# Substitutions in a nanobody against SdhE

The target is the FAD assembly factor SdhE from Amaricoccus: MDDATRLKRLRIRAWRRGIRELDLLLGPYADAQVAVVPQTEVFERMLSENDTEVYDWFMERTSAPEEYLDLVFKIREFHGKQPIGFPQ

The starting nanobody, numbered sequentially rather than by an antibody scheme: QVQLQESGGGLVQAGGSLRLSCAASGSTSSIDFYGWYRQAPGKQRELVAVIMYFGLYYADSVKGRFTISRDNAKNTVYLQMDSLRPEDTAVYYCNAIEGGGRRQEYWGQGTQVTVSS

Here is the predicted structure of the unmutated complex.
Amino acid sequence: MDDATRLKRLRIRAWRRGIRELDLLLGPYADAQVAVVPQTEVFERMLSENDTEVYDWFMERTSAPEEYLDLVFKIREFHGKQPIGFPQ
Amino acid sequence: QVQLQESGGGLVQAGGSLRLSCAASGSTSSIDFYGWYRQAPGKQRELVAVIMYFGLYYADSVKGRFTISRDNAKNTVYLQMDSLRPEDTAVYYCNAIEGGGRRQEYWGQGTQVTVSS
């Protein structure tokens, strides 16, 4: 499978998570950043994790595993780095 | 339990503006996601705008014309709709999602927006 096809499949997977808020967190990042930032293997592994657990990492309810910490930081950075003040 | 009540809909001429409000009440502290959806007659419900913990989302059809915002003190989410078009005519629904394992969703009953040419 060539890189272009793999990247296209990753973008589709990022948008089709099954919960709306995670689609909107991961999908735009994949569209804009996956082809530019060479973290596709880590991102691909994250897409195979449990969606509720992944979302809880971004909401800071639980700590992301160490292998994902840099990626979680970069995805937050893509969205502007600012929590909008929802209580936890 | 969370209750959502939309208001601010109405009839407006093309090019005009409306501001929709979604007042949230109940146990709102666990809400991680507020969204506006709309449904025109004979069409599927579509996502319009979202305000999340980390940012905002807008459908391509409304970018630059609509603005979502939140007033935390009033537990109210707004949709400012400018440069309205007849194609924006729909019932607008507020949606909220409670975070955590249950991921409970809540919906308002909708407010009608009608844009005449």
């Amino acid at each position: 499978m060539d890189d272009a096809t793999r990247l296209k499949r990753l973008r589709i997977r990022a948008w089709r998570r099954g919960i709306r808020e995670l689609d909107l967190l991961l999908g735009p990042y994949a569209d804009a950043q996956v082809a530019v930032v060479p973290q596709t293997e880590v991102f691909e592994r994250m897409l195979s994790e449990n969606d509720t657990e992944v979302y809880d990492w971004f909401m800071e309810r639980t700590s992301a595993p160490e292998e994902y910490l840099d990626l979680v930081f970069k995805i937050r950075e893509f969205h502007g780095k600012q929590p909008i003040g929802f209580p936890q | 339990q969370v209750q959502l009540q939309e208001s601010g809909g109405g009839l407006v001429q093309a090019g005009g503006s409306l501001r929709l409000s979604c007042a949230a009440s109940g146990s709102t502290s666990s809400i991680d996601f507020y969204g506006w959806y709309r449904q025109a007659p004979g069409k599927q419900r579509e996502l319009v705008a979202v305000i999340m913990y980390f940012g905002l989302y807008y459908a391509d059809s409304v970018k630059g014309r609509f603005t979502i915002s939140r007033d935390n003190a009033k537990n109210t989410v707004y949709l400012q709709m400018d440069s309205l078009r007849p194609e924006d005519t729909a019932v607008y629904y507020c949606n909220a999602i409670e975070g955590g394992g249950r991921r409970q969703e809540y919906w308002g009953q909708g407010t009608q927006v009608t844009v005449s040419s």

All structures and binding outcomes here are computed predictions, and none has been measured in the laboratory.

Trial 1. Leu56Ala, in the nanobody's CDR2, is predicted to bind more tightly than the starting design. Leu56 has no lasting contact with the target, whereas Ala56 lies against target Ile84 and forms a backbone-to-backbone hydrogen bond with target His79. The nanobody also shifts, so that its Phe33 trades target Arg20 and Leu24 for Leu25, Tyr55 and Met59. The smaller side chain probably lets the backbones approach. This variant becomes the baseline, the design that subsequent trials build on and are compared with.

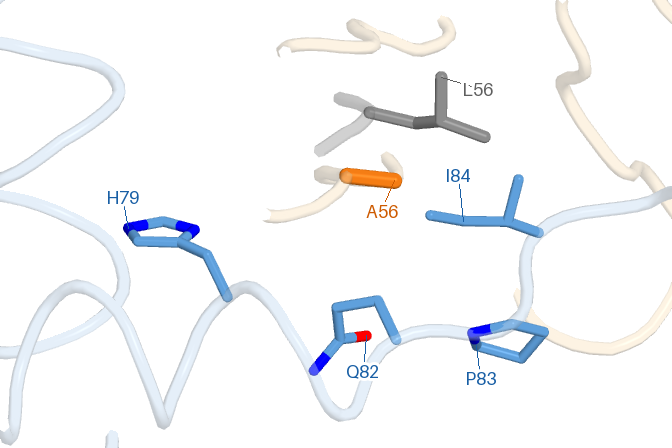
Leu56Ala near target His79 and Ile84, with the old side chain in gray, the new one in orange and target residues in blue. In every panel, a dashed line is a polar contact in that particular model; the text goes by what most predictions agree on, which may be fewer bonds.

Trial 2. Asp32Asn in CDR1 and Tyr53Phe in CDR2 together are predicted to weaken binding greatly. In the baseline, Asp32 forms a salt bridge with target Arg61, and Tyr53 hydrogen-bonds to target Glu60 and Arg76. The pair removes a charge and a hydroxyl, and the variant has no reliable placement on the target. This trial cannot separate the two effects.

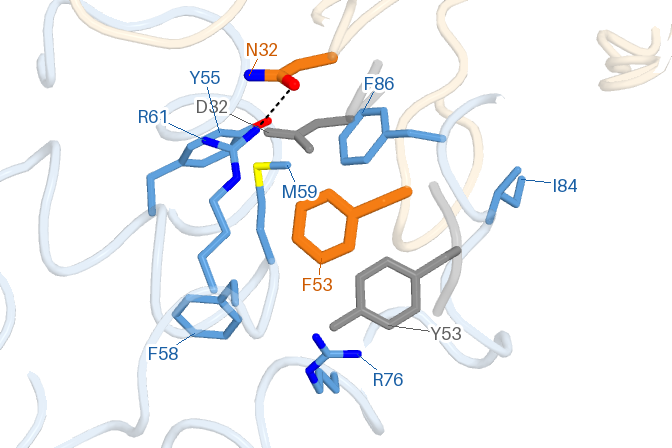
Asp32Asn and Tyr53Phe with target Tyr55, Met59, Arg61 and Arg76.

Trial 3. With Tyr53Trp and the CDR3 substitution Gly99Leu, the nanobody is predicted to bind far more weakly. Tyr53 rests against target Arg76, while Gly99 only grazes target Tyr55 and Arg61. Both replacements add bulk, so crowding is possible, but the modelled complex is too uncertain to locate the problem.

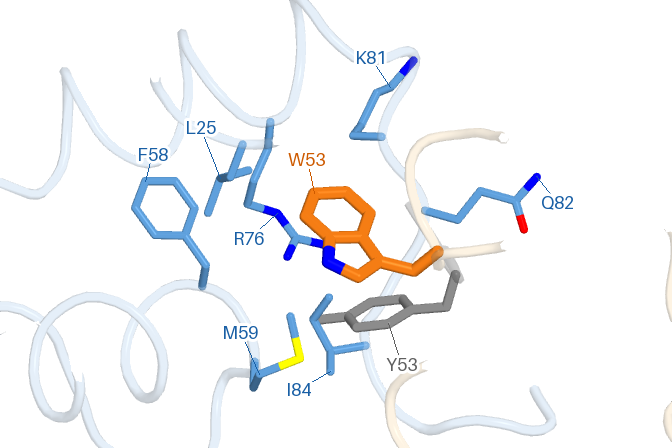
Tyr53Trp with target Phe58, Met59, Arg76 and Ile84.

Trial 4. Gly55Ile in CDR2 is predicted to weaken binding sharply. The glycine lightly brushes target His79, Gly80 and Ile84, and with isoleucine there is no trustworthy binding arrangement. Glycine fits tight spaces and allows backbone angles that a branched residue resists, and either property could matter here.

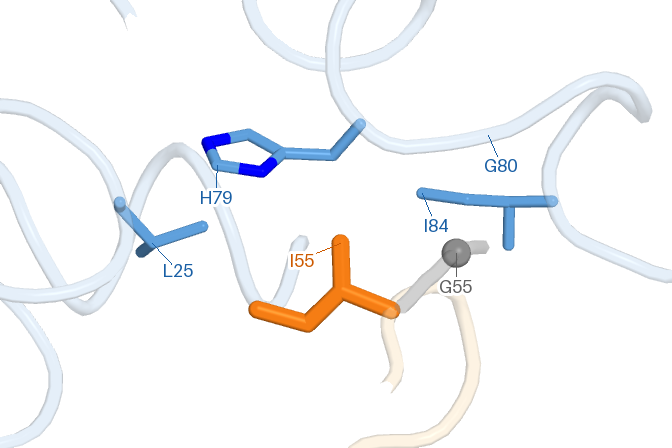
Gly55Ile beside target His79, Gly80 and Ile84.

Trial 5. Phe54Gln in CDR2, combined with Arg103His in CDR3, is predicted to bind much more weakly. Phe54 nestles among target Leu25, Met59, Arg76 and His79, and its backbone hydrogen-bonds to that of Gly80. Arg103 forms a salt bridge with target Glu21. Losing either the ring or the dependable positive charge could explain why the variant finds no convincing position.

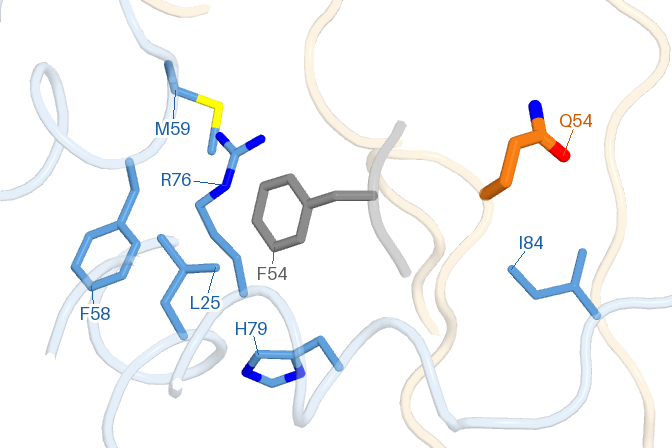
Phe54Gln, laid onto the baseline's pose, among target Leu25, Met59, Arg76 and His79.

Trial 6. Asp32Asn alone is predicted to weaken binding severely. Besides pairing with target Arg61, Asp32 hydrogen-bonds to target Tyr55 and touches Met59. Asparagine is almost the same size but neutral, and with it the complex becomes uncertain, which suggests that the negative charge matters. This substitution would suffice to account for trial 2.

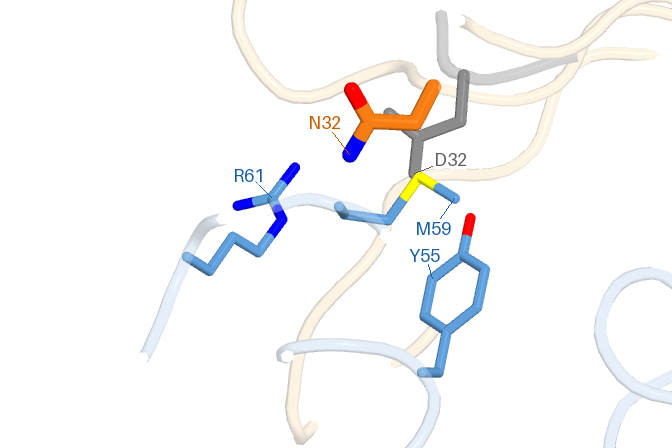
Asp32Asn facing target Tyr55, Met59 and Arg61.

Trial 7. Tyr53Phe with Arg103Phe leaves predicted binding about the same. Phe53 gives up the hydrogen bonds to target Glu60 and Arg76 and leans on Met59 and Glu60. Phe103 exchanges the salt bridge with target Glu21 for contact with Ile19 and Tyr55, and the nanobody's framework gains contacts with target Phe86 and Gln88. New packing may offset the lost polar bonds. The baseline is retained.

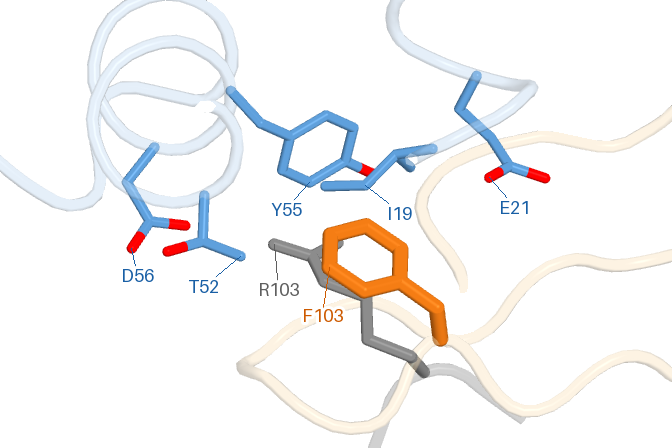
Arg103Phe near target Ile19, Glu21 and Tyr55.

Trial 8. Phe33Leu, in CDR1, is predicted to bind far more weakly. The Phe33 ring spans target Glu21, Leu25, Tyr55 and Met59, and the leucine variant cannot be placed with confidence. Since leucine is also hydrophobic, the site seems to need the breadth or flatness of the ring.

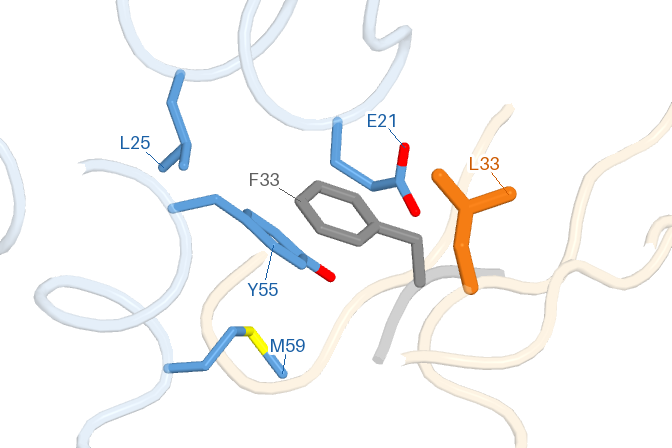
Phe33Leu among target Glu21, Leu25, Tyr55 and Met59.

Trial 9. Tyr53Met is predicted to weaken binding greatly. Methionine cannot reproduce the tyrosine's hydrogen bonds to target Glu60 and Arg76, and no dependable complex emerges. Yet trial 7 loses the same bonds at no net cost, so the contacts do not explain this result.

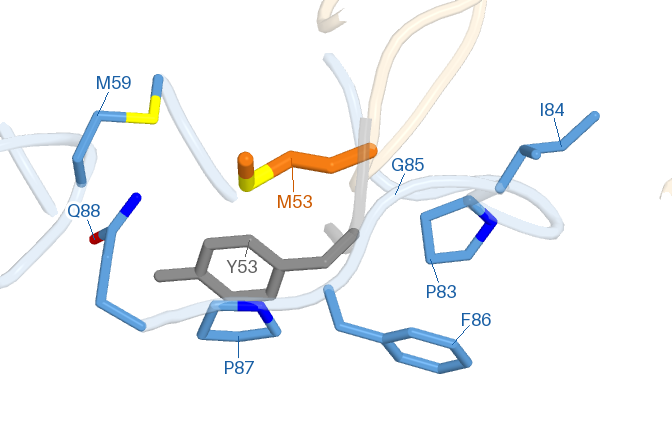
Tyr53Met with target Met59, Ile84 and Phe86.

Trial 10. A variant carrying Asp32Gln and the CDR2 substitution Tyr58His is predicted to bind much more weakly. Glutamine removes the charge that pairs with target Arg61, and histidine replaces a tyrosine that lies against target Pro83 and hydrogen-bonds to its backbone. The variant's placement is unresolved. The result agrees with trial 6, but says little about nanobody position 58 alone.

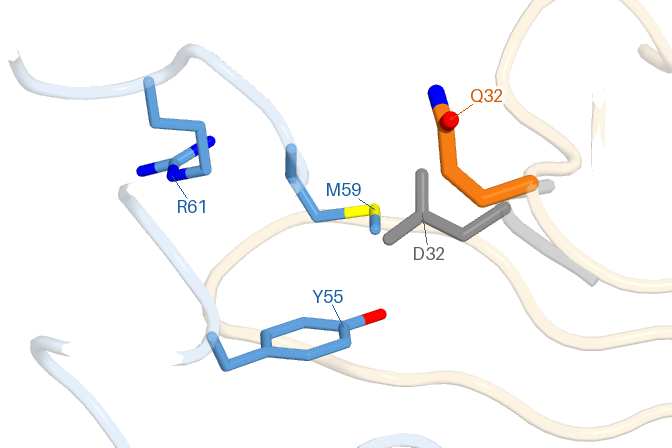
Asp32Gln facing target Tyr55, Met59 and Arg61.

Trial 11. Arg103Met is predicted to weaken binding. The salt bridge with target Glu21 disappears, and methionine makes only glancing contact with target Arg20 and Glu21. Unlike the phenylalanine in trial 7, it offers little packing in return, which may explain the cost.

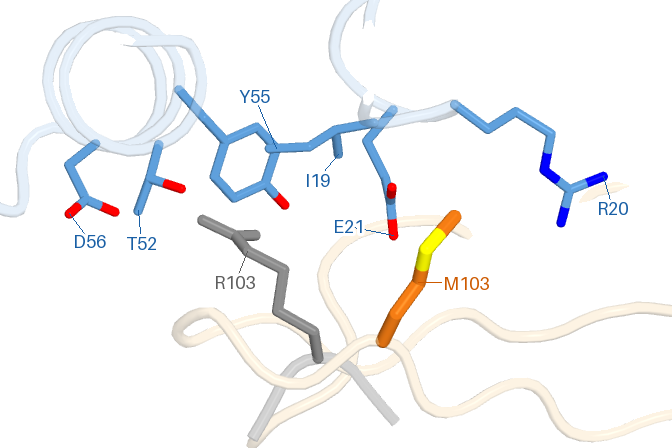
Arg103Met near target Arg20 and Glu21.

Trial 12. Tyr53Arg together with Ala56Leu is predicted to bind more weakly. Arg53 touches target Met59 in place of Glu60 and Arg76. The restored Leu56 meets target Gln82, but the backbone bond to His79 is gone. The nanobody shifts, with Asp32 losing its hydrogen bond to target Tyr55 and Phe33 slipping from target Leu25 and Tyr55 back to Leu24. This resembles trial 1 in reverse, although the arginine may contribute too.

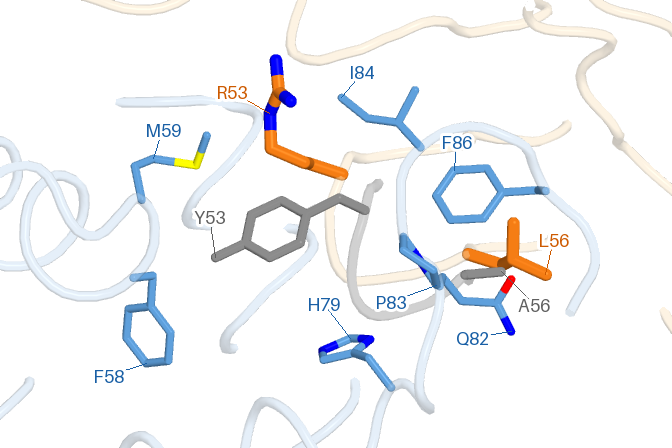
Tyr53Arg and Ala56Leu with target Met59, His79, Gln82 and Ile84.

Trial 13. On its own, Gly99Leu is predicted to weaken binding drastically, and the complex is again poorly defined. Gly99 sits at the edge of target Tyr55 and Arg61, the same residues that hold the nanobody's Asp32. Leucine may crowd that arrangement or distort CDR3. This substitution could account for trial 3 without any effect from tryptophan.

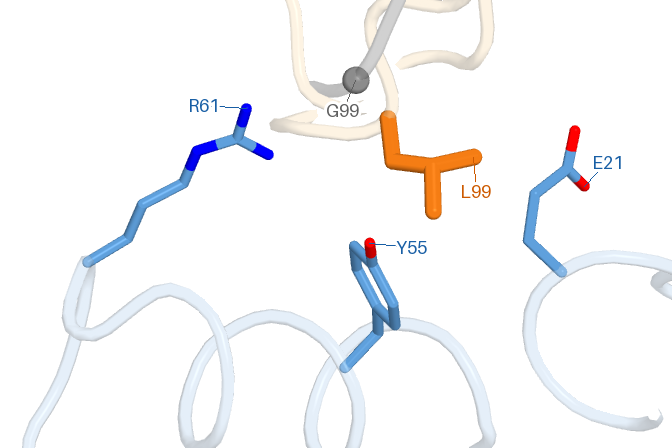
Gly99Leu near target Glu21, Tyr55 and Arg61.

Trial 14. Ile51Tyr, in CDR2, makes essentially no difference to predicted binding. Isoleucine just reaches target Ile84, and tyrosine sits against it more fully. There appears to be room for a ring, but the added contact brings no clear benefit, and the baseline keeps Ile51.

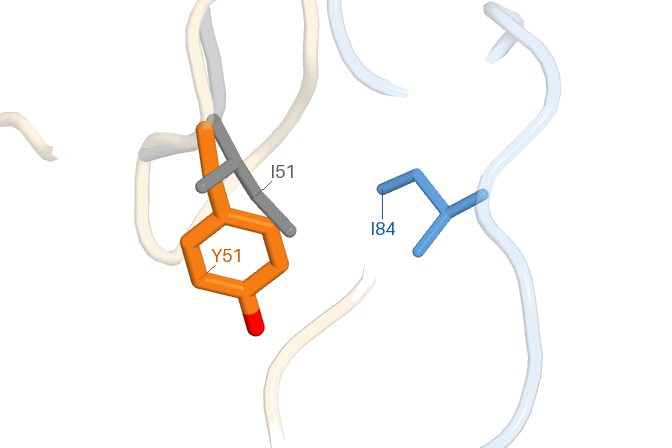
Ile51Tyr beside target Ile84.

Trial 15. Tyr53Ser and Tyr57Ile, both in CDR2, are together predicted to bind far more tightly. Ser53 makes no persistent target contact, so the bonds to target Glu60 and Arg76 are dispensable in this combination. Tyr57 lies against target Trp15 and Pro28, whereas Ile57 meets Leu24 and His79. A compact hydrophobic side chain may suit that spot, and serine may relieve crowding, but neither is tested alone. Both enter the baseline.

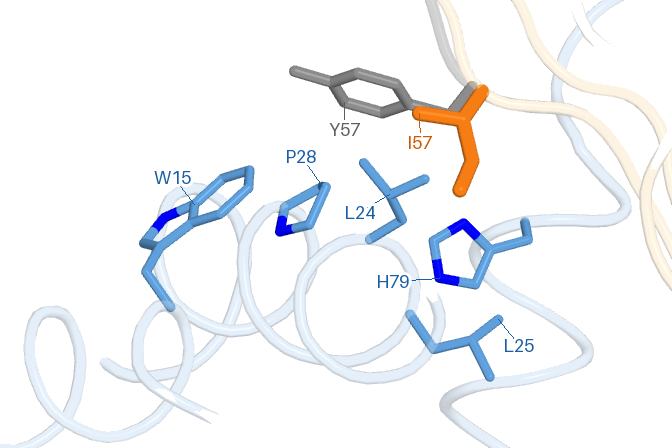
Tyr57Ile with target Trp15, Leu24, Pro28 and His79.

Trial 16. Asp32Lys plus Phe54Gln is predicted to bind far more weakly than the new baseline. Lysine brings a positive charge to the site facing target Arg61, while glutamine removes the ring lodged among target Leu25, Met59, Arg76 and His79. Either could be why the nanobody has no credible placement.

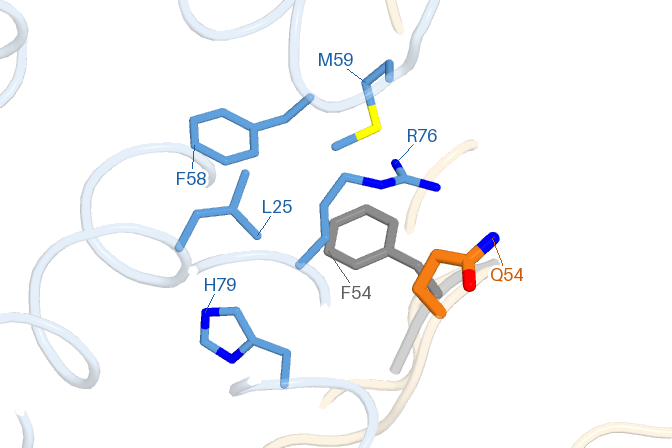
Phe54Gln, laid onto the baseline's pose, with target Leu25, Phe58, Met59, Arg76 and His79.

Trial 17. Phe54Glu is predicted to weaken binding greatly. Although glutamate might in principle pair with target Arg76, it replaces a ring that also covers the hydrophobic Leu25 and Met59, and no reliable complex results. This single substitution suggests that the site needs nonpolar bulk, consistent with both glutamine variants.

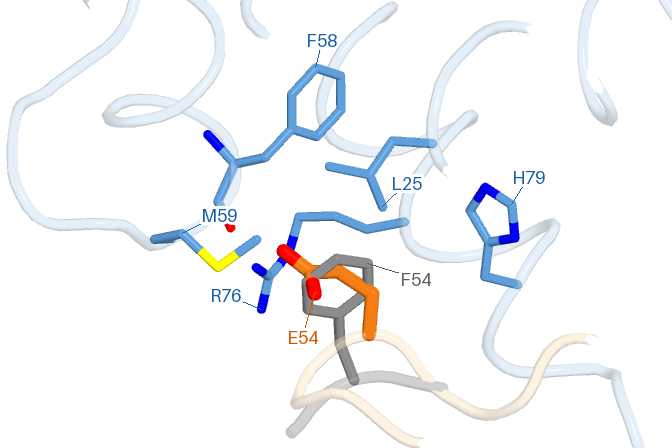
Phe54Glu, laid onto the baseline's pose, among target Leu25, Met59, Arg76 and His79.

Trial 18. Ile97Val, in CDR3, is predicted to strengthen binding. Both residues rest against target Glu21, so the contacts do not explain the gain. Valine keeps the branched shape with one carbon fewer and may simply fit more easily. It is carried into the baseline.

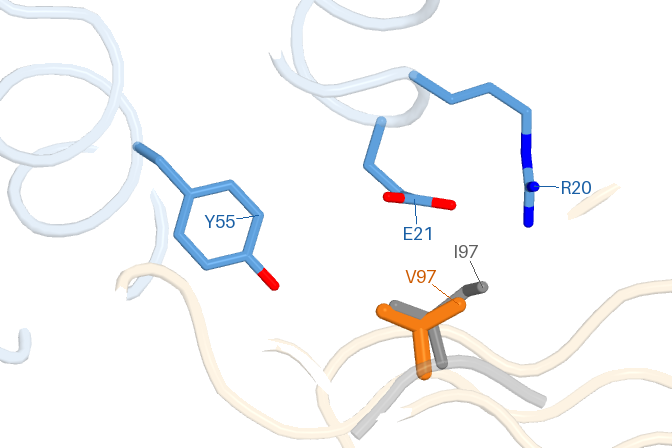
Ile97Val near target Arg20, Glu21 and Tyr55.

The best design overall carries Tyr53Ser, Leu56Ala, Tyr57Ile and Ile97Val. Its interface is modelled with confidence, and it is predicted to bind far more tightly than the starting nanobody.

Final sequence: QVQLQESGGGLVQAGGSLRLSCAASGSTSSIDFYGWYRQAPGKQRELVAVIMSFGAIYADSVKGRFTISRDNAKNTVYLQMDSLRPEDTAVYYCNAVEGGGRRQEYWGQGTQVTVSS

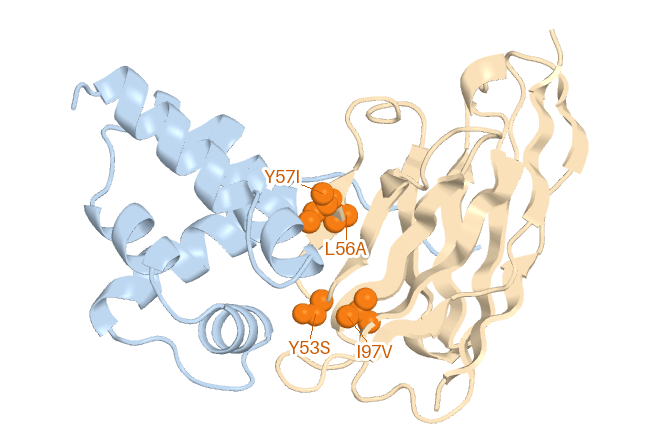
The whole final complex, with the target in pale blue, the nanobody in pale orange and side chains that differ from the start as orange spheres.

For this target, the predictions favor aromatic rings at nanobody positions 33 and 54, covering the surface around target Leu25 and Met59, and aspartate at 32 to engage target Arg61 and Tyr55. Arginine at 103 supplies a salt bridge to target Glu21, although phenylalanine is tolerated there alongside Tyr53Phe.

They also favor small residues nearby: glycine at nanobody positions 55 and 99, alanine at 56 where the backbone meets target His79, and valine at 97. Serine at 53 and isoleucine at 57 are favored as a pair, with the isoleucine against target Leu24 and His79. In the final model, the nanobody's Tyr37, Asn95 and Glu105 also hold target Arg20, and its Tyr58 and framework line the target's tail from Gln82 to Gln88, though no trial isolates these contacts.

The predictions argue against removing the nanobody's negative charge at 32, shrinking the ring at 33 to leucine, putting a polar or charged residue at 54, adding bulk at 55, 56 or 99, and using methionine at 53 or 103.